Mutations in a nanobody against an alkaline proteinase inhibitor/Omp19 domain protein

Target, an alkaline proteinase inhibitor/outer membrane lipoprotein Omp19 domain-containing protein from an unclassified Bosea: MLRYALLISLSSLGLIHTAAAQQPAYAGRWASEAGWCRNKLGTTDEIPMRFTARGVEGFEFACTFDKVGGGNGRWDIAATCRGEGMTEKRRINLSRDGDVLVWSERGKPSRRLSRCG

Starting nanobody: EVQLVESGGGLVQPGGSLRLSCAASGVTSGTGAMGWFRQAPGKGREFVATHTASFLRDRTNYADSVKGRFTISRDNAGNSVYLQMNSLRAEDTAVYYCLFSRSGRPEYIEKYGYWGQGTQVTVSS

Predicted complex (target, then binder):
Amino acid sequence: MLRYALLISLSSLGLIHTAAAQQPAYAGRWASEAGWCRNKLGTTDEIPMRFTARGVEGFEFACTFDKVGGGNGRWDIAATCRGEGMTEKRRINLSRDGDVLVWSERGKPSRRLSRCG
Amino acid sequence: EVQLVESGGGLVQPGGSLRLSCAASGVTSGTGAMGWFRQAPGKGREFVATHTASFLRDRTNYADSVKGRFTISRDNAGNSVYLQMNSLRAEDTAVYYCLFSRSGRPEYIEKYGYWGQGTQVTVSS
């Protein structure tokens, strides 16, 4: 007698893989100089900063983004930053144009970051 | 590469003043630590003062032996640092070395920093 097996293998993992695509456009690795993009953590600031939806980590500092407003390549962020033994609140504006992310705070010069990778 | 050039050392009487200058070349971002260590005859190098410019903020630090008498400053481009030394004492006699380090942590500055050739400060009557 015949016929048998038929079953299934509906992979229940397919939806999980597609859900990982929801990062804001500022997410990723960004560096003050493009040549720093391959550098790893060590004893110098010549490394990328790593942005996520929830914050940023850089050389000897990290910020948590307490509130993120905006979109379409421009964000207004209330952040709590820690570094060098201090904790402080900051208001940060991010602006992305292609492979350039601009970080600015009122009363301070803007900082241009290059996309890594 | 990074190069540091000090100037402003010399002979001065106790109670006098000097201003040291240090210019860096090969520094691109204006961040990191710049400052001064000194070495008196027969002693190891000791920390004097730093100005650290990080992504988030600037800070100054002084050795206890010089606070209130010495003032460090840095130009807005971050490529030059200055040490105003007032109320000089005989124990301030030393070779003063400019430093640059990309890290502001003390254990990294001395070990991994770039150093100038030094400038002599002599406090003597």
């Amino acid at each position: 007698m015949l016929r048998y097996a038929l079953l299934i293998s509906l992979s229940s993992l397919g939806l999980i893989h597609t859900a990982a695509a929801q990062q804001p456009a500022y997410a990723g690795r960004w560096a003050s100089e493009a040549g720093w993009c391959r550098n790893k953590l060590g004893t110098t600031d010549e490394i990328p900063m790593r942005f996520t939806a929830r914050g940023v980590e850089g050389f000897e500092f990290a910020c948590t983004f307490d509130k993120v407003g905006g979109g379409n390549g421009r964000w207004d962020i209330a952040a709590t930053c820690r570094g060098e033994g201090m904790t402080e609140k900051r208001r940060i504006n991010l602006s992305r144009d292609g492979d350039v992310l601009v970080w600015s705070e009122r009363g301070k010069p803007s900082r241009r970051l290059s996309r890594c990778g | 590469e990074v190069q540091l050039v000090e100037s402003g050392g010399g002979l001065v009487q106790p109670g006098g003043s000097l201003r040291l200058s240090c210019a860096a070349s090969g520094v691109t971002s204006g961040t990191g630590a710049m400052g001064w260590f000194r070495q008196a005859p027969g002693k190891g190098r000791e920390f004097v003062a730093t100005h650290t410019a990080s992504f988030l903020r600037d800070r100054t630090n002084y050795a206890d032996s010089v606070k209130g008498r010495f003032t460090i400053s840095r130009d807005n481009a971050g490529n030059s640092v200055y040490l105003q030394m007032n109320s000089l004492r005989a124990e301030d006699t030393a070779v003063y070395y400019c430093l640059f380090s990309r890290s502001g942590r003390p254990e990294y500055i001395e070990k991994y920093g770039y150093w100038g050739q030094g400038t002599q400060v002599t406090v003597s009557s």

The target site combines nonpolar strand residues (Met49, Phe61, Trp103), flanking arginines (Arg90, Arg111) and acidic loops (Asp45, Glu60, Glu84). Numbering is sequential along each chain, not by an antibody scheme. All structures and outcomes here are computed, not measured. Each design is compared with the template, the best design so far, and mutations are always in the binder.

The first design combines T52N, L56G and R59S in CDR2 with R105N in CDR3. Leu56 lies against target Phe61, Cys81 and Arg90, Thr52 and Arg59 touch target Glu84, and Arg105 pairs with target Glu60. The variant is predicted to bind worse, and no reliable pose emerges. Losing both nonpolar bulk and a salt bridge may be responsible.

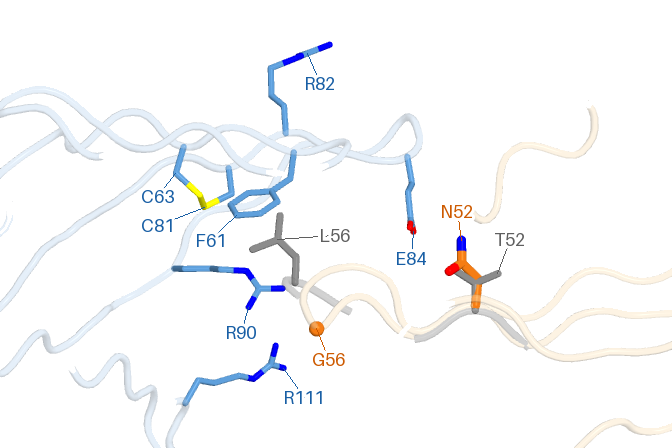
L56G and T52N laid onto the earlier pose near target Phe61, Cys81 and Glu84, with old side chains gray, new ones orange and target residues blue. Only one of the repeated predictions is pictured each time, with dashes for its possible hydrogen bonds; the description keeps to bonds found in a majority of the models.

S54N, F55L, L56E and R57M alter consecutive CDR2 residues. Ser54 grazes target Glu84 and Arg111, Phe55 sits against target Met49, Phe61, Trp103 and Arg111, Leu56 shares Phe61, and Arg57 pairs with target Glu84 and Glu88. Once these mutations are made, the predicted interaction is undermined, leaving the pose uncertain. A smaller side chain and a carboxylate probably suit this nonpolar patch poorly.

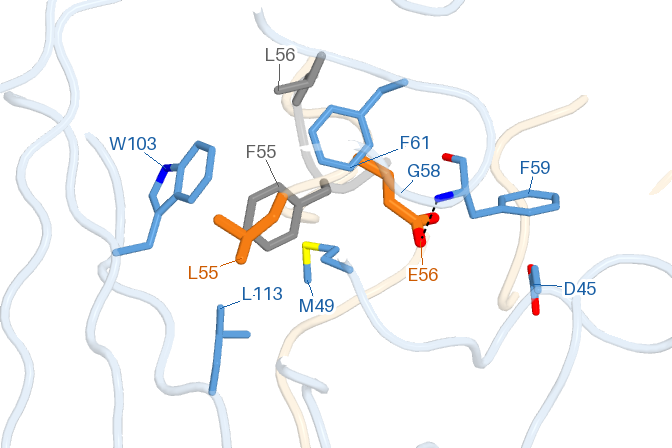
F55L and L56E beside target Met49, Phe61 and Trp103.

Y112N replaces a CDR3 tyrosine that only brushes target Thr43. Adding it should make little difference to predicted binding, and the template stays. The pose shifts and Asn112 finds no lasting partner, suggesting that the ring contributes little here.

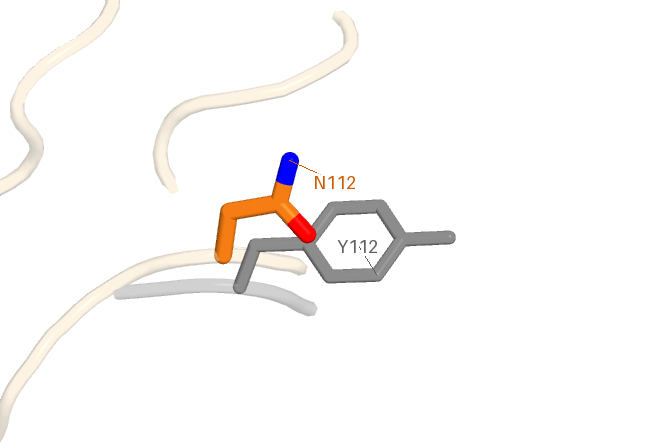
Y112N, with the old binder laid onto the new pose and no target residue close enough to draw.

L56F enlarges the CDR2 leucine that rests on target Phe61, Cys81 and Arg90. The variant is predicted to bind better and becomes the template. Phe56 keeps those contacts and extends to target Arg82, Gly83 and Glu84. The pose shifts, so that binder Asp58 pairs with target Arg111 and the backbone hydrogen bond of binder Phe55 moves from Arg111 to target Arg90. Wider coverage of the strand and this reseating may both help.

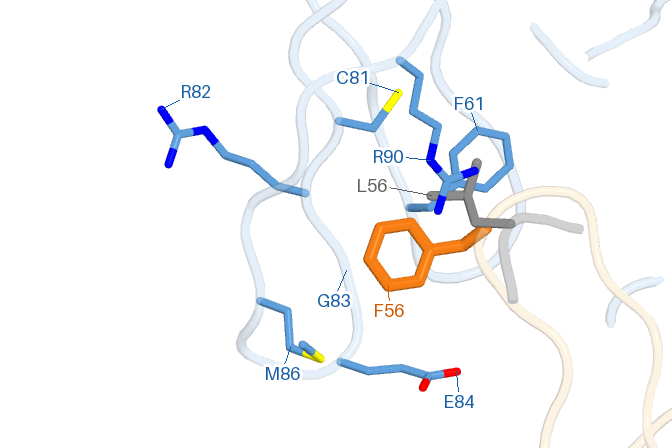
L56F among target Phe61, Cys81, Gly83, Glu84 and Arg90.

Y112S changes the CDR3 tyrosine, which now has no persistent target contact. Once it is made, the modelled interaction is roughly preserved, and the template is unchanged. Ser112 likewise stays clear of the target, which probably explains the tolerance.

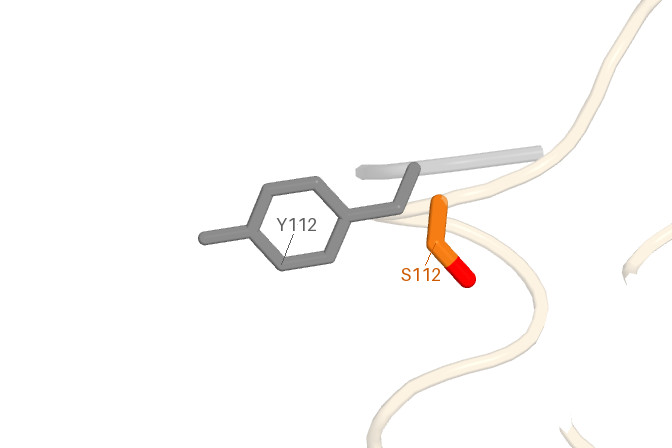
Y112S, with the old binder laid onto the new pose and no target residue within drawing range.

F56V shrinks the residue covering target Phe61, Cys81 to Glu84, and Arg90. Adding it should leave predicted binding about the same, so Phe56 is retained. Val56 still reaches target Phe61, Gly83 and Glu84 and keeps the backbone hydrogen bond to Arg90. Placement may therefore matter more than size, since the original leucine did not reach Glu84.

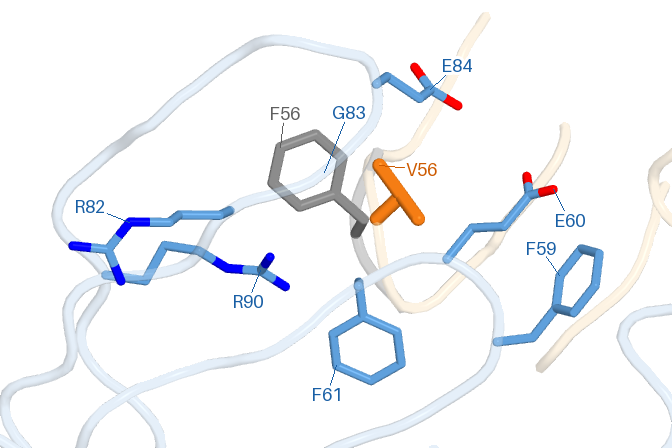
F56V near target Phe61, Gly83, Glu84 and Arg90.

The next design carries A53F, S54N, D58F and Y108D. Target Arg111 is grazed by Ala53, hydrogen-bonded by the Ser54 backbone and paired with Asp58, while Tyr108 in CDR3 rests on target Thr43 and Thr44. The variant is predicted to bind worse and cannot be placed with confidence. Crowding around Arg111 and loss of its acidic partner are plausible causes, though neither is isolated.

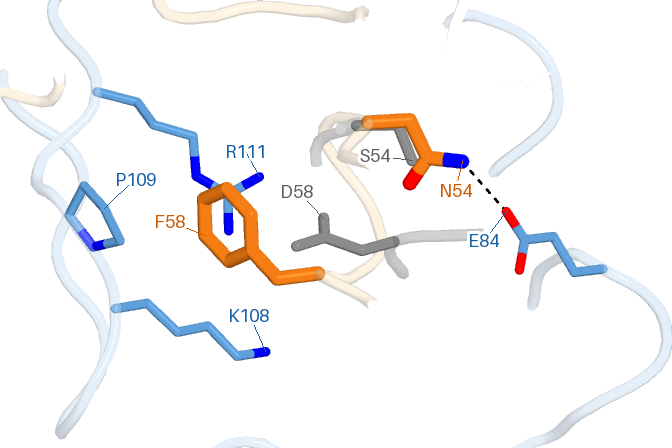
D58F and S54N near target Glu84, Pro109 and Arg111.

F55W enlarges the CDR2 ring set against target Met49, Phe61, Trp103, Arg111 and Leu113. Once it is made, the predicted interaction is greatly strengthened, and this design becomes the template. Trp55 has the same partners, so the larger indole probably fills this mostly nonpolar pocket more completely. Binder Thr31 also gains a hydrogen bond to target Asp45, and binder Phe56 reaches target Glu88.

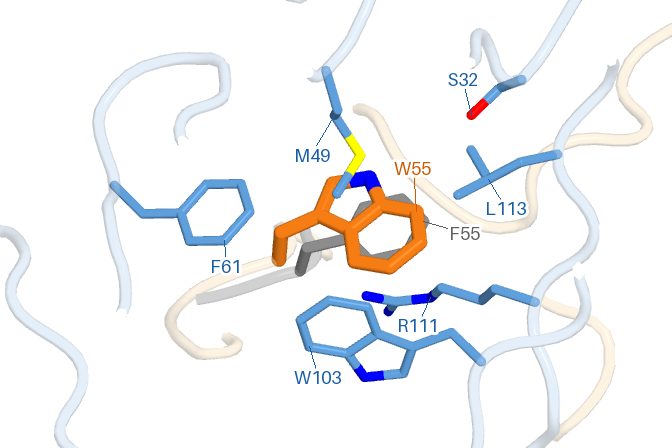
F55W among target Met49, Phe61, Trp103, Arg111 and Leu113.

G104L puts a side chain on a CDR3 glycine with no regular target contact. Adding it should leave binding essentially unchanged in the model, and it is not adopted. Leu104 touches target Phe59, apparently too peripheral a contact to matter.

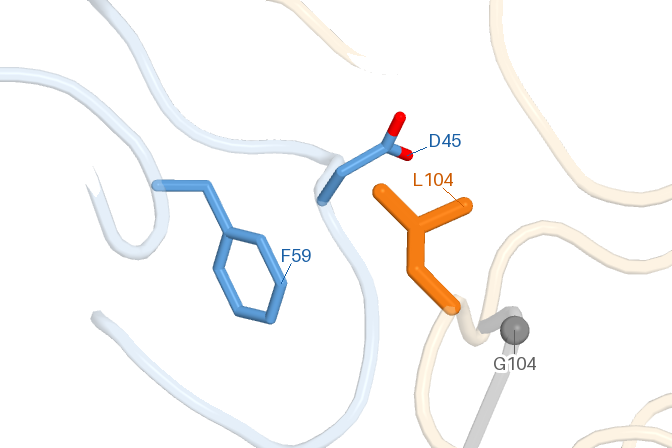
G104L near target Asp45 and Phe59.

A53S, W55F, E107A and Y112S are made together. Ala53 skims target Arg111, Trp55 occupies the pocket, Glu107 has no stable partner, and Tyr112 now contacts target Thr43 and Thr44. The variant is predicted to bind far worse. Ser53 hydrogen-bonds to Arg111, but Ser112 is out of contact and binder Arg102 loses target Asp45. Reversing the favorable tryptophan mutation probably contributes.

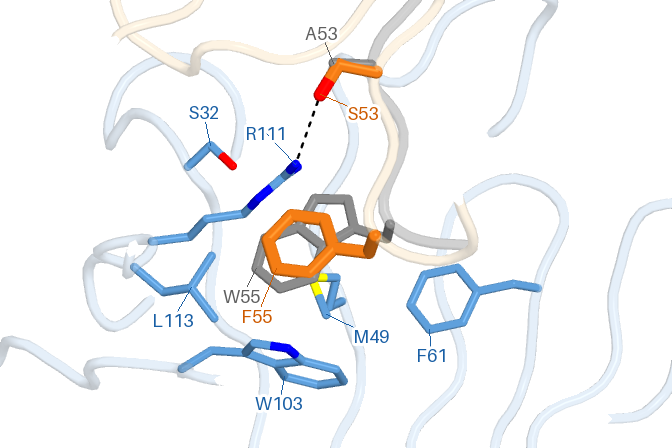
W55F and A53S near target Phe61, Trp103 and Arg111.

S54T adds a methyl group to the CDR2 serine whose backbone hydrogen-bonds to target Arg111. Once it is made, the computed interaction is severely undermined. Thr54 keeps that bond, but binder Thr31 and Arg102 lose hydrogen bonds to target Asp45, although Arg102 gains a salt bridge to target Glu33. The branched side chain may disturb neighboring loops in this template.

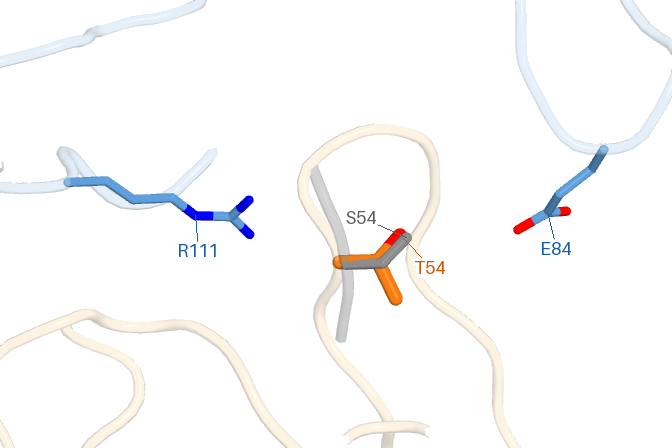
S54T with target Glu84 and Arg111.

Another design combines T28I in CDR1 with S54N, F56L and R57F. Thr28 hydrogen-bonds to target Glu33 and the Ser54 backbone to target Arg111, Phe56 covers target Cys81 to Glu84, and Arg57 pairs with target Glu88. Adding these mutations should weaken predicted binding. The pose shifts, Ile28 loses contact, Asn54 turns to target Glu60 and Phe61, and Phe57 takes over much of the surface that Leu56 leaves bare. The new packing seemingly fails to repay the lost polar contacts.

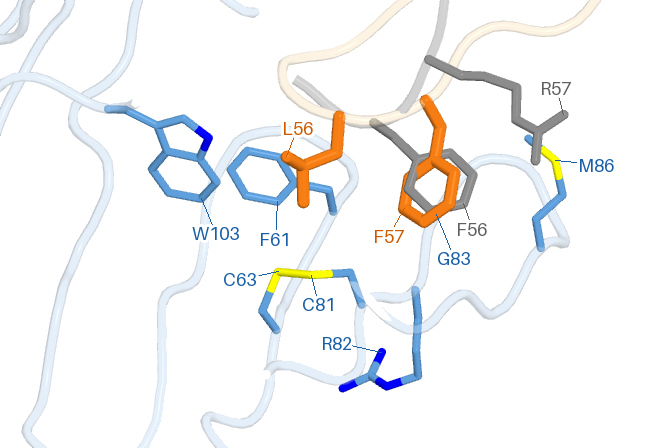
F56L and R57F near target Phe61, Cys81, Gly83 and Met86.

A53S alone adds a hydroxyl to the CDR2 alanine that lightly touches target Arg111. The variant is predicted to bind far worse. Ser53 gains a hydrogen bond to Arg111, while binder Arg57 no longer lies against target Glu84. These contacts hardly explain so large a loss, though the hydroxyl may be costly to bury.

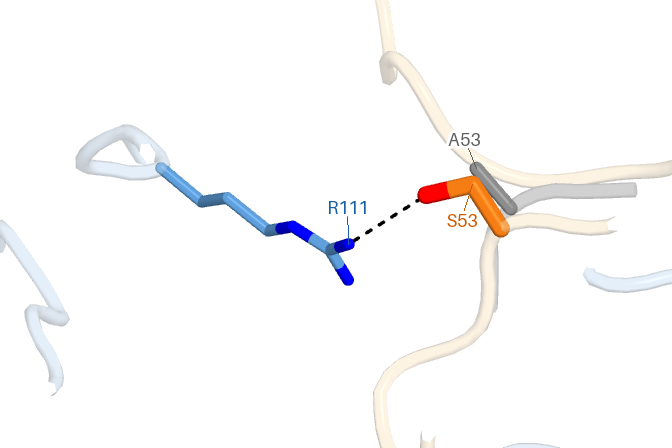
A53S beside target Arg111.

G30S, S54T, G104L and I109Y span all three CDRs. Gly30 grazes target Arg111, the Ser54 backbone bonds to it, and Gly104 and Ile109 have no lasting contacts. Once these mutations are made, the predicted interaction is strengthened, and all are carried forward. Ser30 hydrogen-bonds to Arg111 and Thr54 keeps the backbone bond. Leu104 and Tyr109 stay off the target, and CDR3 loses hydrogen bonds to target Thr43 and Asp45. The Ser30 bond may help but is not isolated. Since S54T alone was very unfavorable, its effect appears to depend on context.

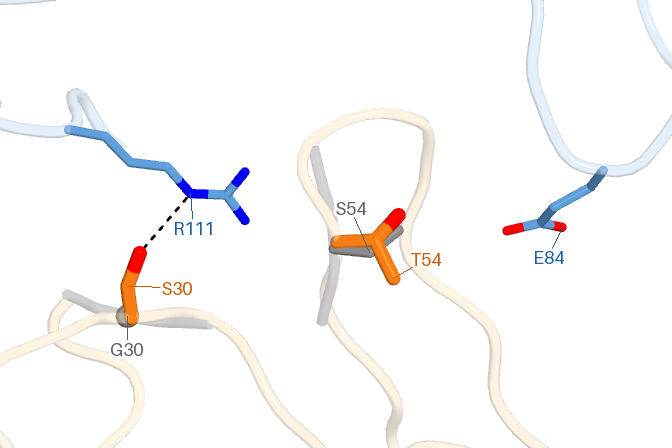
S54T and G30S with target Glu84 and Arg111.

S29V and S30E in CDR1 are joined by F56Y and R59Y. Ser29 skirts target Ser32, Glu33 and Trp36, Ser30 bonds to target Arg111, Phe56 spans the surface from target Cys81 to Arg90, and Arg59 pairs with target Glu84. Adding these mutations should make predicted binding far weaker, and no dependable pose results. A lost salt bridge, a new acid near acidic loops or a buried hydroxyl could each contribute.

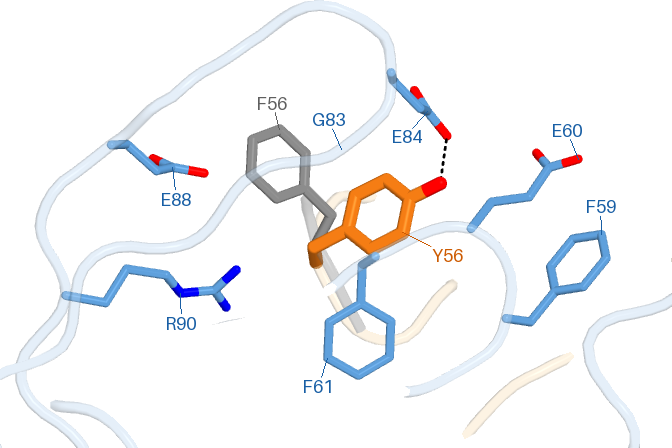
F56Y near target Phe61, Gly83, Glu88 and Arg90.

The best design overall carries G30S, S54T, F55W, L56F, G104L and I109Y. It is predicted to bind far better than the start, with a confidently modelled interface.

Final nanobody: EVQLVESGGGLVQPGGSLRLSCAASGVTSSTGAMGWFRQAPGKGREFVATHTATWFRDRTNYADSVKGRFTISRDNAGNSVYLQMNSLRAEDTAVYYCLFSRSLRPEYYEKYGYWGQGTQVTVSS

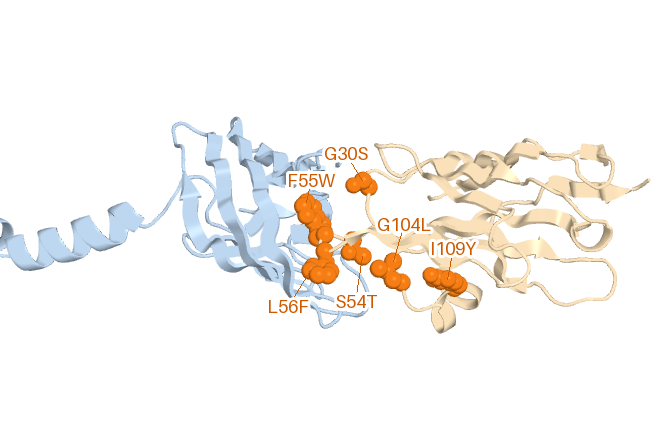
The whole final complex, with the target pale blue, the binder pale orange and side chains that differ from the start as orange spheres.

The predictions favor an interface carried by CDR2. Binder position 55 does best with tryptophan against target Met49, Phe61, Trp103 and Leu113. Position 56 suits a nonpolar residue reaching target Gly83 and Glu84, with phenylalanine and valine comparable where tested. Around this core, the favored design matches charges: binder Arg57, Arg59, Arg102 and Arg105 meet target Glu88, Glu84, Asp45 and Glu60, respectively, and binder Asp58 meets target Arg111. Small hydroxyl residues at binder positions 28, 30 and 31 add hydrogen bonds, though these polar contacts are not tested individually.

The predictions disfavor serine at binder position 53, threonine at 54 without accompanying mutations, and combinations that put glycine or polar residues at 56 or remove the CDR2 salt bridges. Single mutations at positions 104 and 112 offer little predicted gain.